# Shaping a minibinder against phosphoethanolamine N-methyltransferase

The target is a eukaryotic phosphoethanolamine N-methyltransferase, possibly a single domain of the enzyme. Its binding site combines an exposed strand edge with neighboring helices and loops, mixing hydrophobic patches with charged side chains.

Target sequence: MFQRIMSWLKPGGKLLITDYARSDSEPTPAFAAYIAQRGYDLRPIKAYGRLLEEAGFVDVVAEDRTEQFIDCLDSELSRVEADKAAFVERFGEPGYSAVVDGWNDKLARARAGEQRWGLFVATKPLQ

Starting minibinder, 67 residues: MIFFKSFKGRFFIIESNSKDVLEEIDELFKEYNIPDSKFLDEKERKVIQEAAEKGQQIVIIHFDLFD

This is the structural model for those sequences.
Amino acid sequence: MFQRIMSWLKPGGKLLITDYARSDSEPTPAFAAYIAQRGYDLRPIKAYGRLLEEAGFVDVVAEDRTEQFIDCLDSELSRVEADKAAFVERFGEPGYSAVVDGWNDKLARARAGEQRWGLFVATKPLQ
Amino acid sequence: MIFFKSFKGRFFIIESNSKDVLEEIDELFKEYNIPDSKFLDEKERKVIQEAAEKGQQIVIIHFDLFD
């Protein structure tokens, strides 16, 4: 991914990424099973930043934004629950339950600190 | 502006020297139902604004929180 992005940028171009991440601790068995089932390649925030540096980016910023992620997801979940009838009409009751259950599980993992969210800023070198 | 939808994210390539670039980004996020435009704090918004004012390329990759 990063080499492809590097090929799209002109020298001095900026990259901004918001992405899933994980804590520095080894995943619990349940979280590891979830990661495998979803096909995620989750990394700690700082390790993600180091991969950008190893790909040749400079001025790399890697910040944990899990609190903002929780706020965003919690707000959207509340909106979906408040308008359940409209959601069910369009996507069905099983569709509603899958979204609500899945997002509640995601919120629980984020609040427990296992699942993280990162903000990354990087620059393509001038040379 | 050029954007792509990937399997797990969205790309926005912004080549603009418009002082309204942040409003364009906010409108884009709203149009595509990307509810976390507030996710970018004032530091990141300033980086985007300054890059746009200099005519620098900006690639924004936002992975779907709802995946």
């Amino acid at each position: 991914m990063f080499q492809r992005i590097m090929s799209w940028l002109k020298p001095g171009g900026k990259l901004l990424i918001t992405d899933y991440a994980r804590s520095d601790s080894e995943p619990t068995p349940a979280f590891a099973a979830y990661i495998a089932q979803r096909g995620y390649d989750l990394r700690p925030i700082k390790a993600y930043g180091r991969l950008l540096e190893e790909a040749g980016f400079v001025d790399v910023v890697a910040e944990d934004r899990t609190e903002q992620f929780i706020d965003c997801l919690d707000s959207e979940l509340s909106r979906v629950e408040a308008d359940k009838a409209a959601f069910v009409e369009r996507f069905g009751e099983p569709g509603y339950s899958a979204v609500v259950d899945g997002w509640n599980d995601k919120l629980a993992r984020a609040r427990a600190g296992e699942q993280r969210w990162g903000l990354f800023v990087a620059t393509k070198p001038l040379q | 502006m050029i954007f792509f939808k990937s399997f797990k994210g969205r790309f926005f390539i912004i080549e603009s020297n418009s002082k309204d670039v942040l409003e364009e980004i906010d409108e884009l996020f709203k149009e595509y139902n990307i509810p976390d435009s507030k996710f970018l704090d004032e530091k990141e918004r300033k980086v985007i604004q300054e890059a746009a004012e200099k005519g620098q390329q900006i690639v924004i990759i936002h992975f779907d929180l709802f995946d």

All structures and binding effects described here are computed rather than measured. Each step applies one or more mutations to the working design, the best binder so far.

## The binder's tail and the central strand pair

Step 1 changes phenylalanine 66 to tyrosine. In the binder's C-terminal tail, the phenylalanine rests against target Leu73, Glu76 and Trp103, and its backbone hydrogen bonds to Trp103. Predicted affinity falls, so the starting design stays. The variant has no reliable modelled position; the added hydroxyl may be awkward for the tail as it currently sits.

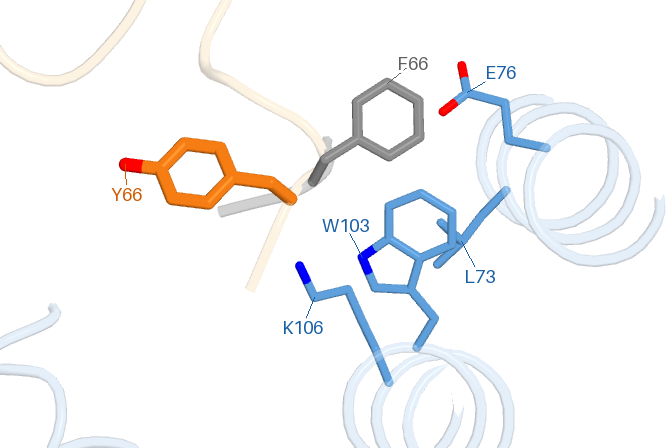
Phenylalanine 66 to tyrosine, with the old side chain gray, the new one orange, and target Leu73, Glu76, Trp103 and Lys106 blue. Only one of the repeated predictions is pictured each time, with dashes for its possible hydrogen bonds; the discussion ignores those that don't recur across predictions.

Step 2 combines glutamate 24 to lysine, isoleucine 61 to alanine and aspartate 67 to asparagine. Binder Glu24 has no steady contact, Ile61 packs against target Ile5, Leu15 and Ile17, and Asp67 forms a salt bridge with target Arg38. The set is predicted to impair binding and is dropped. Its geometry is uncertain, but lost hydrophobic bulk and lost charge are both plausible costs.

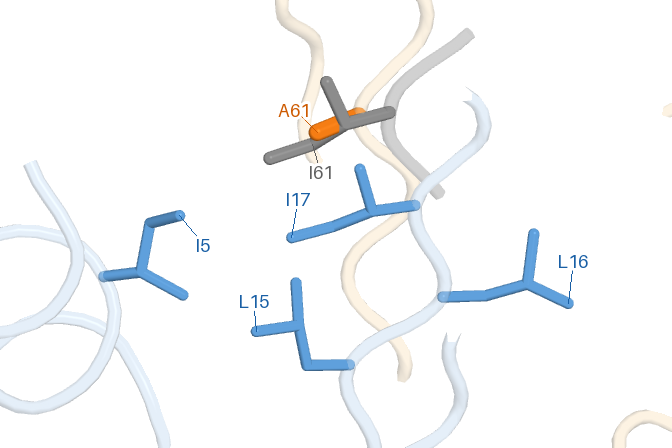
Isoleucine 61 to alanine, near target Ile5, Leu15, Leu16 and Ile17.

Step 3 changes leucine 65 to isoleucine. The leucine touches target Phe69 and Trp117, with backbone hydrogen bonds to Tyr20 and Lys106. Predicted binding is about the same, and leucine stays. Isoleucine keeps those contacts and reaches target Cys72, while binder Asp36 loses Cys72 and binder Asp67 loses a backbone bond to target Arg38. Either aliphatic shape seems to fit.

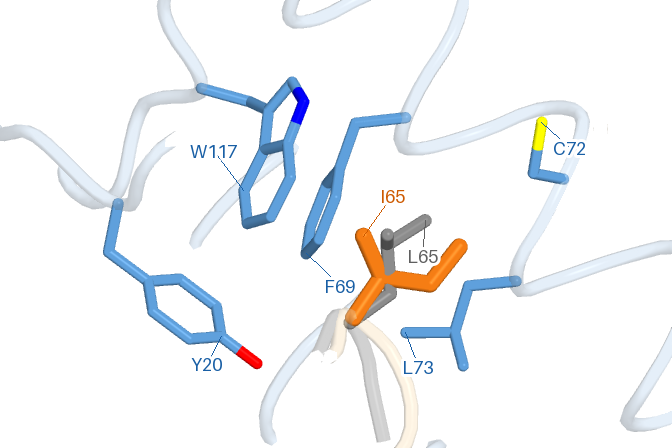
Leucine 65 to isoleucine, beside target Tyr20, Phe69, Cys72 and Trp117.

## Hydrophobic patches around the strand

Step 4 makes phenylalanine 39 to glutamate, valine 59 to aspartate and isoleucine 60 to methionine mutations. Binder Phe39 covers target Gln68, Phe69, Cys72 and Trp117; Val59 meets target Leu9 and Leu15; and Ile60 meets target Leu16. Predicted affinity falls sharply, and the set is discarded. No dependable structure emerges, but pressing carboxylates against nonpolar surfaces probably strips away their water without compensation.

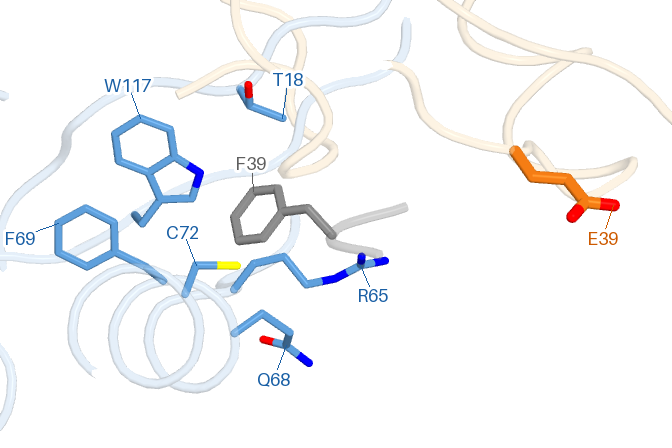
Phenylalanine 39 to glutamate, overlaid on the earlier pose near target Gln68, Phe69, Cys72 and Trp117.

Step 5 changes aspartate 41 to proline, alanine 51 to phenylalanine and phenylalanine 66 to valine. Binder Asp41 pairs with target Arg65, Ala51 grazes target Lys14, and Phe66 lies against target Leu73, Glu76 and Trp103. The combination is computed to be unfavorable and is left behind. With its placement unresolved, the missing charge, the missing tail ring and new bulk at position 51 all remain suspects.

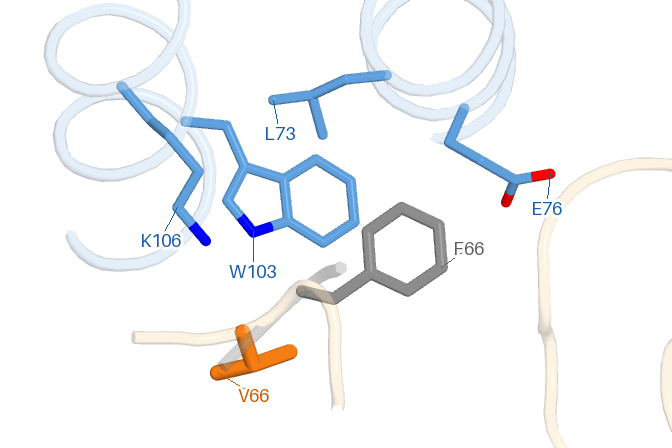
Phenylalanine 66 to valine, with target Leu73, Glu76 and Trp103.

Step 6 tries phenylalanine 11 to valine, aspartate 36 to alanine and phenylalanine 39 to methionine. The old residues touch target Trp8, Cys72 and the patch around Phe69, respectively. Predicted affinity holds roughly level, so the working design stands. Valine still reaches Trp8, alanine makes no steady contact, and methionine retains target Gln68 and Trp117. Binder Phe7 gains target Met1, Arg4 and Trp8, perhaps offsetting the lost packing.

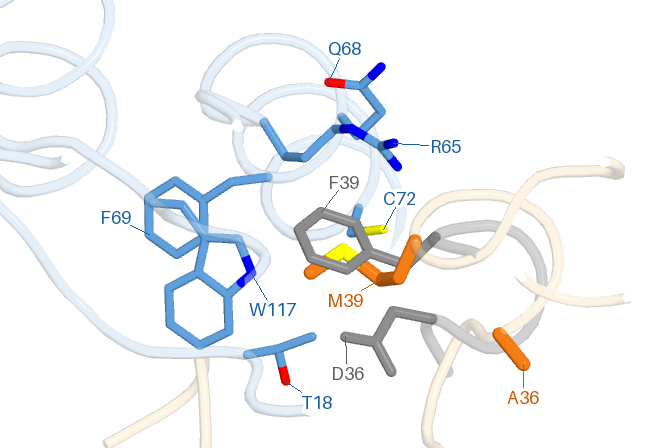
Phenylalanine 39 to methionine and aspartate 36 to alanine, near target Gln68, Phe69, Cys72 and Trp117.

## The two ends of the pairing strand

Step 7 changes glutamate 15 to tryptophan, glutamine 57 to histidine and aspartate 67 to tryptophan. Binder Glu15 lacks a steady partner, Gln57 hydrogen bonds to the backbone of target Trp8 and Lys10, and Asp67 engages target Arg38, Tyr40 and Lys106. Predicted binding is weaker, and nothing is kept. The complex is poorly defined, though the rings may be unable to reproduce those polar contacts.

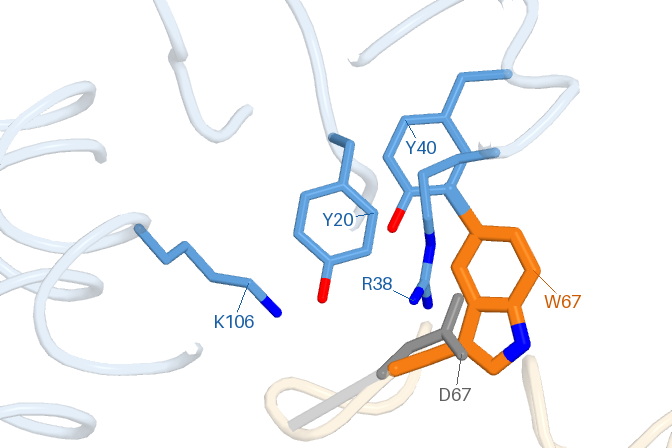
Aspartate 67 to tryptophan, among target Tyr20, Arg38, Tyr40 and Lys106.

Step 8 combines glutamate 15 to arginine, phenylalanine 63 to aspartate and aspartate 67 to arginine. Binder Phe63 lies on target Met1, Ile17 and Asp19, while Asp67 pairs with target Arg38. Predicted affinity falls, and the set is rejected. New contacts cannot be assigned, but repulsion is plausible, with aspartate placed near Asp19 and arginine near Arg38.

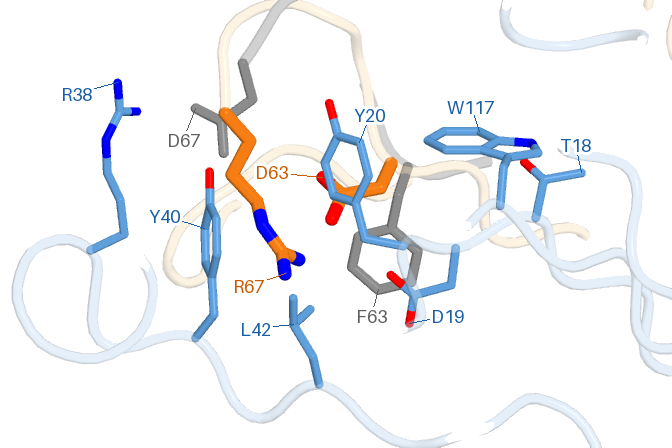
Aspartate 67 to arginine and phenylalanine 63 to aspartate, with target Asp19, Tyr20, Arg38 and Tyr40.

Step 9 changes aspartate 41 to asparagine, alanine 51 to serine and aspartate 64 to serine. The originals supply a salt bridge to target Arg65, a glancing contact with Lys14 and a backbone bond to Tyr20, respectively. These mutations are predicted to impair binding and are dropped. Neutralizing position 41 may contribute, but no trustworthy structure shows the cause.

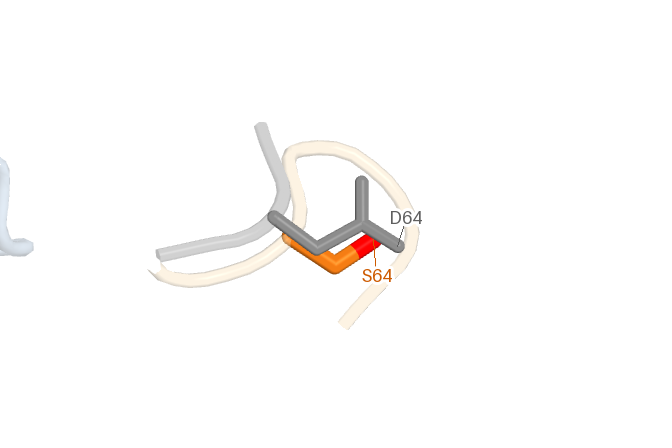
Aspartate 64 to serine, with no target residue close enough to draw.

## The binder's second helix

Step 10 tries glutamate 44 to arginine, isoleucine 48 to leucine and phenylalanine 66 to asparagine. Binder Glu44 pairs with target Arg65, touches Leu119 and sits near the like-charged Glu63. Binder Ile48 contacts target Leu16, and Phe66 the target's Trp103 patch. The result is computed to be unfavorable and is set aside. The arrangement is uncertain; a positive charge near Arg65 or loss of the tail's ring could be responsible.

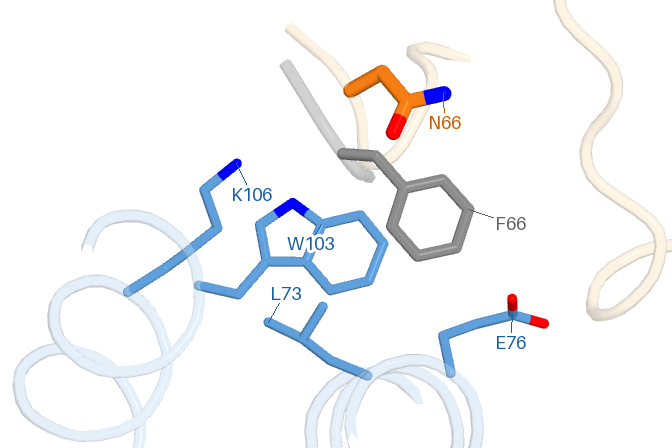
Phenylalanine 66 to asparagine, beside target Leu73, Glu76 and Trp103.

Step 11 changes lysine 43 to leucine, isoleucine 48 to valine and isoleucine 61 to tyrosine. Binder Lys43 forms a salt bridge with target Glu63, Ile48 meets target Leu16, and Ile61 sits among target Ile5, Leu15 and Ile17. Predicted binding is weaker, leaving the working design unchanged. The variant cannot be placed reliably, but tyrosine may crowd the strand pair, and leucine cannot form the salt bridge.

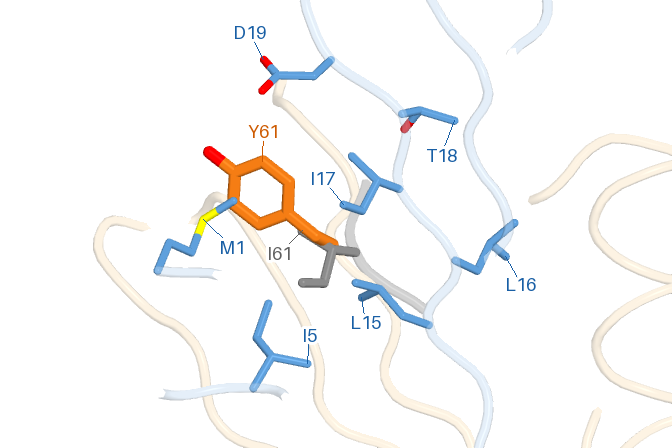
Isoleucine 61 to tyrosine, near target Met1, Ile5, Leu15 and Ile17.

Step 12 combines glutamate 44 to leucine, alanine 51 to leucine and aspartate 64 to glutamate. Binder Glu44 contacts target Arg65 and Leu119, Ala51 skims target Lys14, and the Asp64 backbone bonds to target Tyr20. Predicted affinity falls steeply, and none is retained. Without a credible complex the cause stays open, although every set that replaces Ala51 has fared poorly.

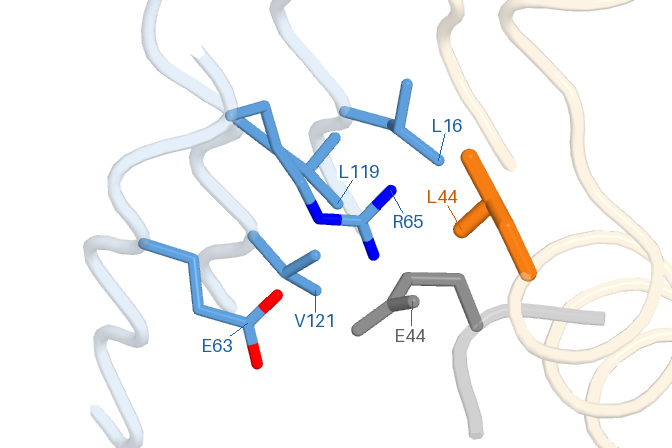
Glutamate 44 to leucine, with target Leu16, Glu63, Arg65 and Leu119.

## The target strand and its charged neighbors

Step 13 changes phenylalanine 63 to arginine. The ring lies against target Met1, Ile17 and the acidic Asp19, and its backbone pairs with Thr18. Predicted binding is far stronger, and this becomes the working design.

Binder Arg63 keeps the strand pairing, forms a salt bridge with target Asp19 and packs against Tyr20 and Trp117. Binder Arg10 gains a bond to the backbone of target Arg38, while the tail gives up some backbone bonds to target Tyr20 and Lys106 and adds one to Trp103. This lone mutation earns the credit, probably because arginine complements the acid while its long side chain still provides packing. That reading also fits step 8, which puts a negative charge here.

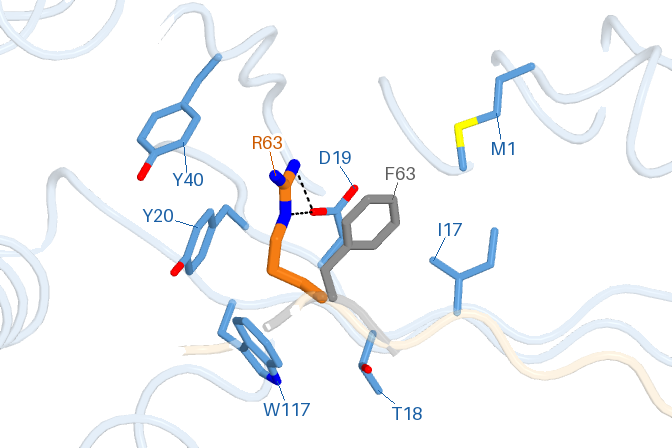
Phenylalanine 63 to arginine, among target Thr18, Asp19, Tyr20 and Trp117.

Step 14 tries isoleucine 13 to threonine, glutamate 15 to arginine and aspartate 41 to leucine. Binder Ile13 now touches target Trp8, Glu15 has no steady partner, and Asp41 pairs with target Arg65. The set is computed to be strongly unfavorable and is discarded. Neither threonine nor arginine holds a target contact, leucine only brushes Arg65, and binder Arg10 and Phe11 lose contacts too. Both the lost salt bridge and the lost packing probably matter.

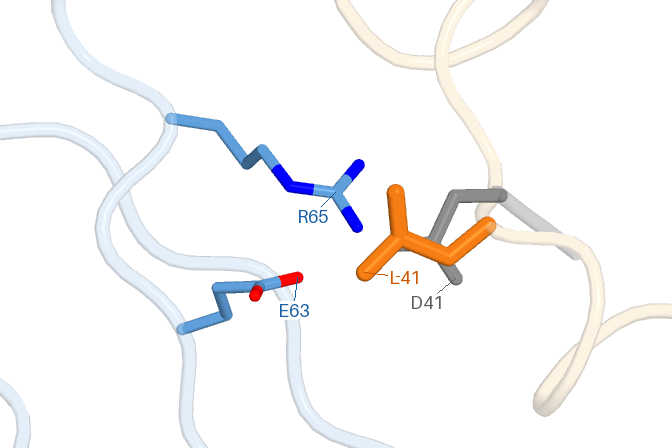
Aspartate 41 to leucine near target Glu63 and Arg65, with the old binder overlaid on the new pose.

Step 15 changes isoleucine 60 to asparagine, at a strand position that rests on target Leu16. Predicted affinity falls greatly, so isoleucine stays. Asparagine still touches Leu16, but binder Pro35, His62 and Phe66 lose contacts with target Glu76, Trp117 and Phe87, respectively. Touching alone seems insufficient: an amide probably gains little from a leucine, whose side chain cannot satisfy its hydrogen bonding groups.

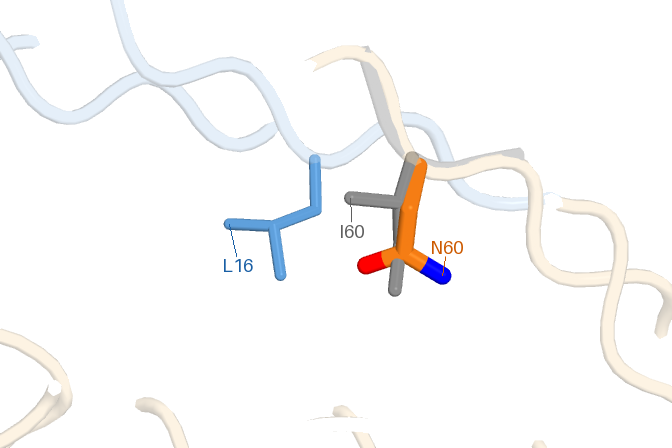
Isoleucine 60 to asparagine, beside target Leu16.

## The binder's loops and the target's helices

Step 16 combines lysine 38 to leucine, glutamate 44 to serine and valine 59 to isoleucine. Binder Lys38 has no steady contact; Glu44 meets target Leu16, Leu119 and Arg65, near Glu63; and Val59 touches target Leu9 and Leu15. The set is predicted to improve binding, and all three are carried forward.

Binder Leu38 covers target Gln68, Phe69, Cys72 and Trp117. Ser44 makes only light contact, and Ile59 meets target Trp8 and Leu9 while preserving the strand pairing. Added hydrophobic packing and less repulsion from Glu63 may outweigh the lost salt bridge to Arg65, but the contributions cannot be separated.

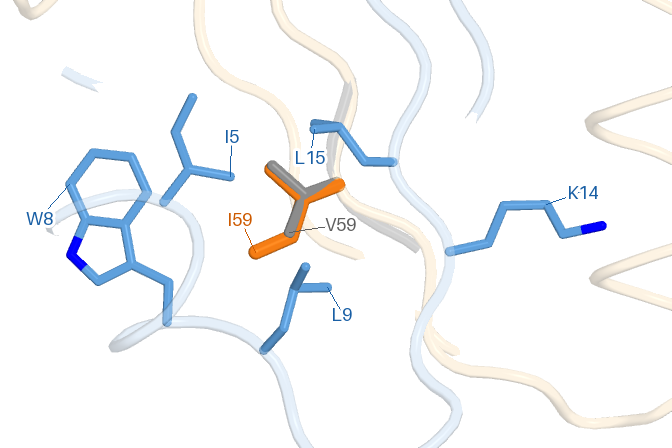
Valine 59 to isoleucine, with target Ile5, Trp8, Leu9 and Leu15.

Step 17 changes arginine 10 to tyrosine, leucine 38 to threonine and leucine 65 to isoleucine. Binder Arg10 bonds to the backbone of target Arg38 and Gly39 and lies on Tyr40; both leucines touch target Phe69 and Trp117. Predicted binding is weaker, and the set is dropped. Tyrosine bonds to target Asp19 instead, threonine keeps much of its patch but loses Gln68, and isoleucine meets target Phe69, Cys72 and Leu73. Since the mutation at 65 is neutral alone in step 3, the other two are likelier causes.

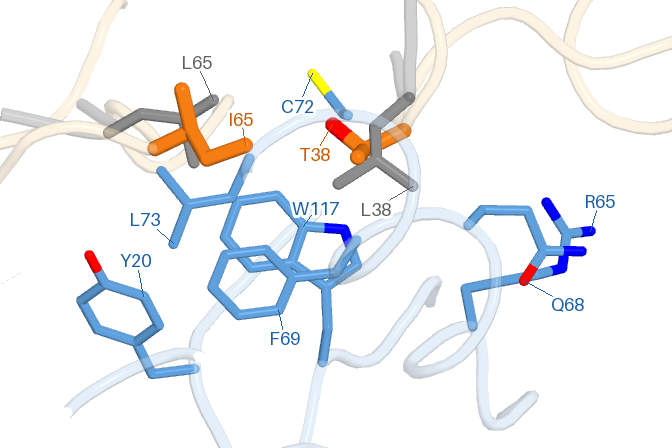
Leucine 65 to isoleucine and leucine 38 to threonine, near target Gln68, Phe69, Cys72 and Trp117.

Step 18 combines glutamine 56 to glutamate, leucine 65 to isoleucine and phenylalanine 66 to tyrosine. Binder Gln56 bonds to the backbone of target Gly12 and touches Lys14, Leu65 meets target Phe69 and Trp117, and Phe66 now lies against target Phe87, Val99 and Trp103. Predicted affinity rises, and all three join the working design.

Binder Glu56 forms a salt bridge with target Lys14, Ile65 adds target Cys72, and Tyr66 hydrogen bonds to target Glu76 while keeping Trp103. The new polar pairs plausibly help, though none is isolated. Tyrosine alone is computed to be unfavorable in step 1, so either its value depends on its surroundings or its companions outweigh its cost.

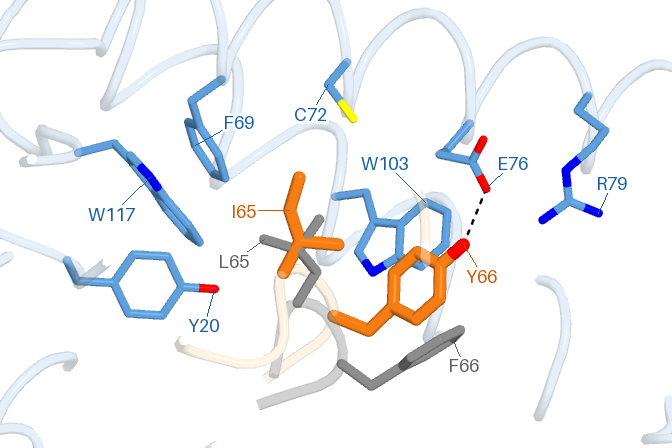
Leucine 65 to isoleucine and phenylalanine 66 to tyrosine, among target Phe69, Cys72, Glu76 and Trp103.

## The whole interface

The step 18 design is the best overall, with a confidently modelled interface and far stronger predicted binding than the start. It carries Leu38, Ser44, Glu56, Ile59, Arg63, Ile65 and Tyr66.

Final sequence: MIFFKSFKGRFFIIESNSKDVLEEIDELFKEYNIPDSLFLDEKSRKVIQEAAEKGEQIIIIHRDIYD

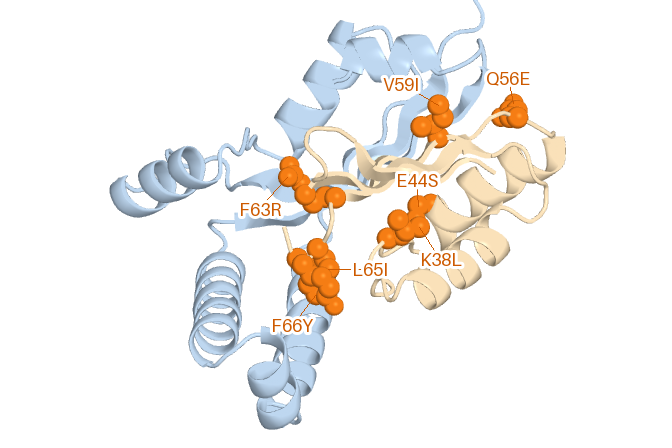
The final complex, with the target pale blue, the binder pale orange and side chains that differ from the start as orange spheres.

The predictions favor a binder whose residues 57 to 63 pair backbone to backbone with target Lys14, Leu16 and Thr18, with aliphatic side chains at 59, 60 and 61. The clearest gain comes from arginine at 63, facing target Asp19. Around this core, the favored design sets acids at 41, 56 and 67 against target Arg65, Lys14 and Arg38, while binder Arg10 and Gln57 bond to exposed target backbone.

The predictions also favor hydrophobic cover for target Phe69, Cys72 and Trp117. In the final model this comes from binder Phe39 and Ile65, with Leu38 no longer among the contacts. Position 66 appears to suit an aromatic ring against target Trp103. The clearest thing to avoid is a polar residue such as asparagine at 60. More tentatively, the combined mutations argue against charges on the hydrophobic patches, a much smaller or larger residue at 61, removal of the acids at 41 and 67, and like charges facing target Asp19 or Arg38.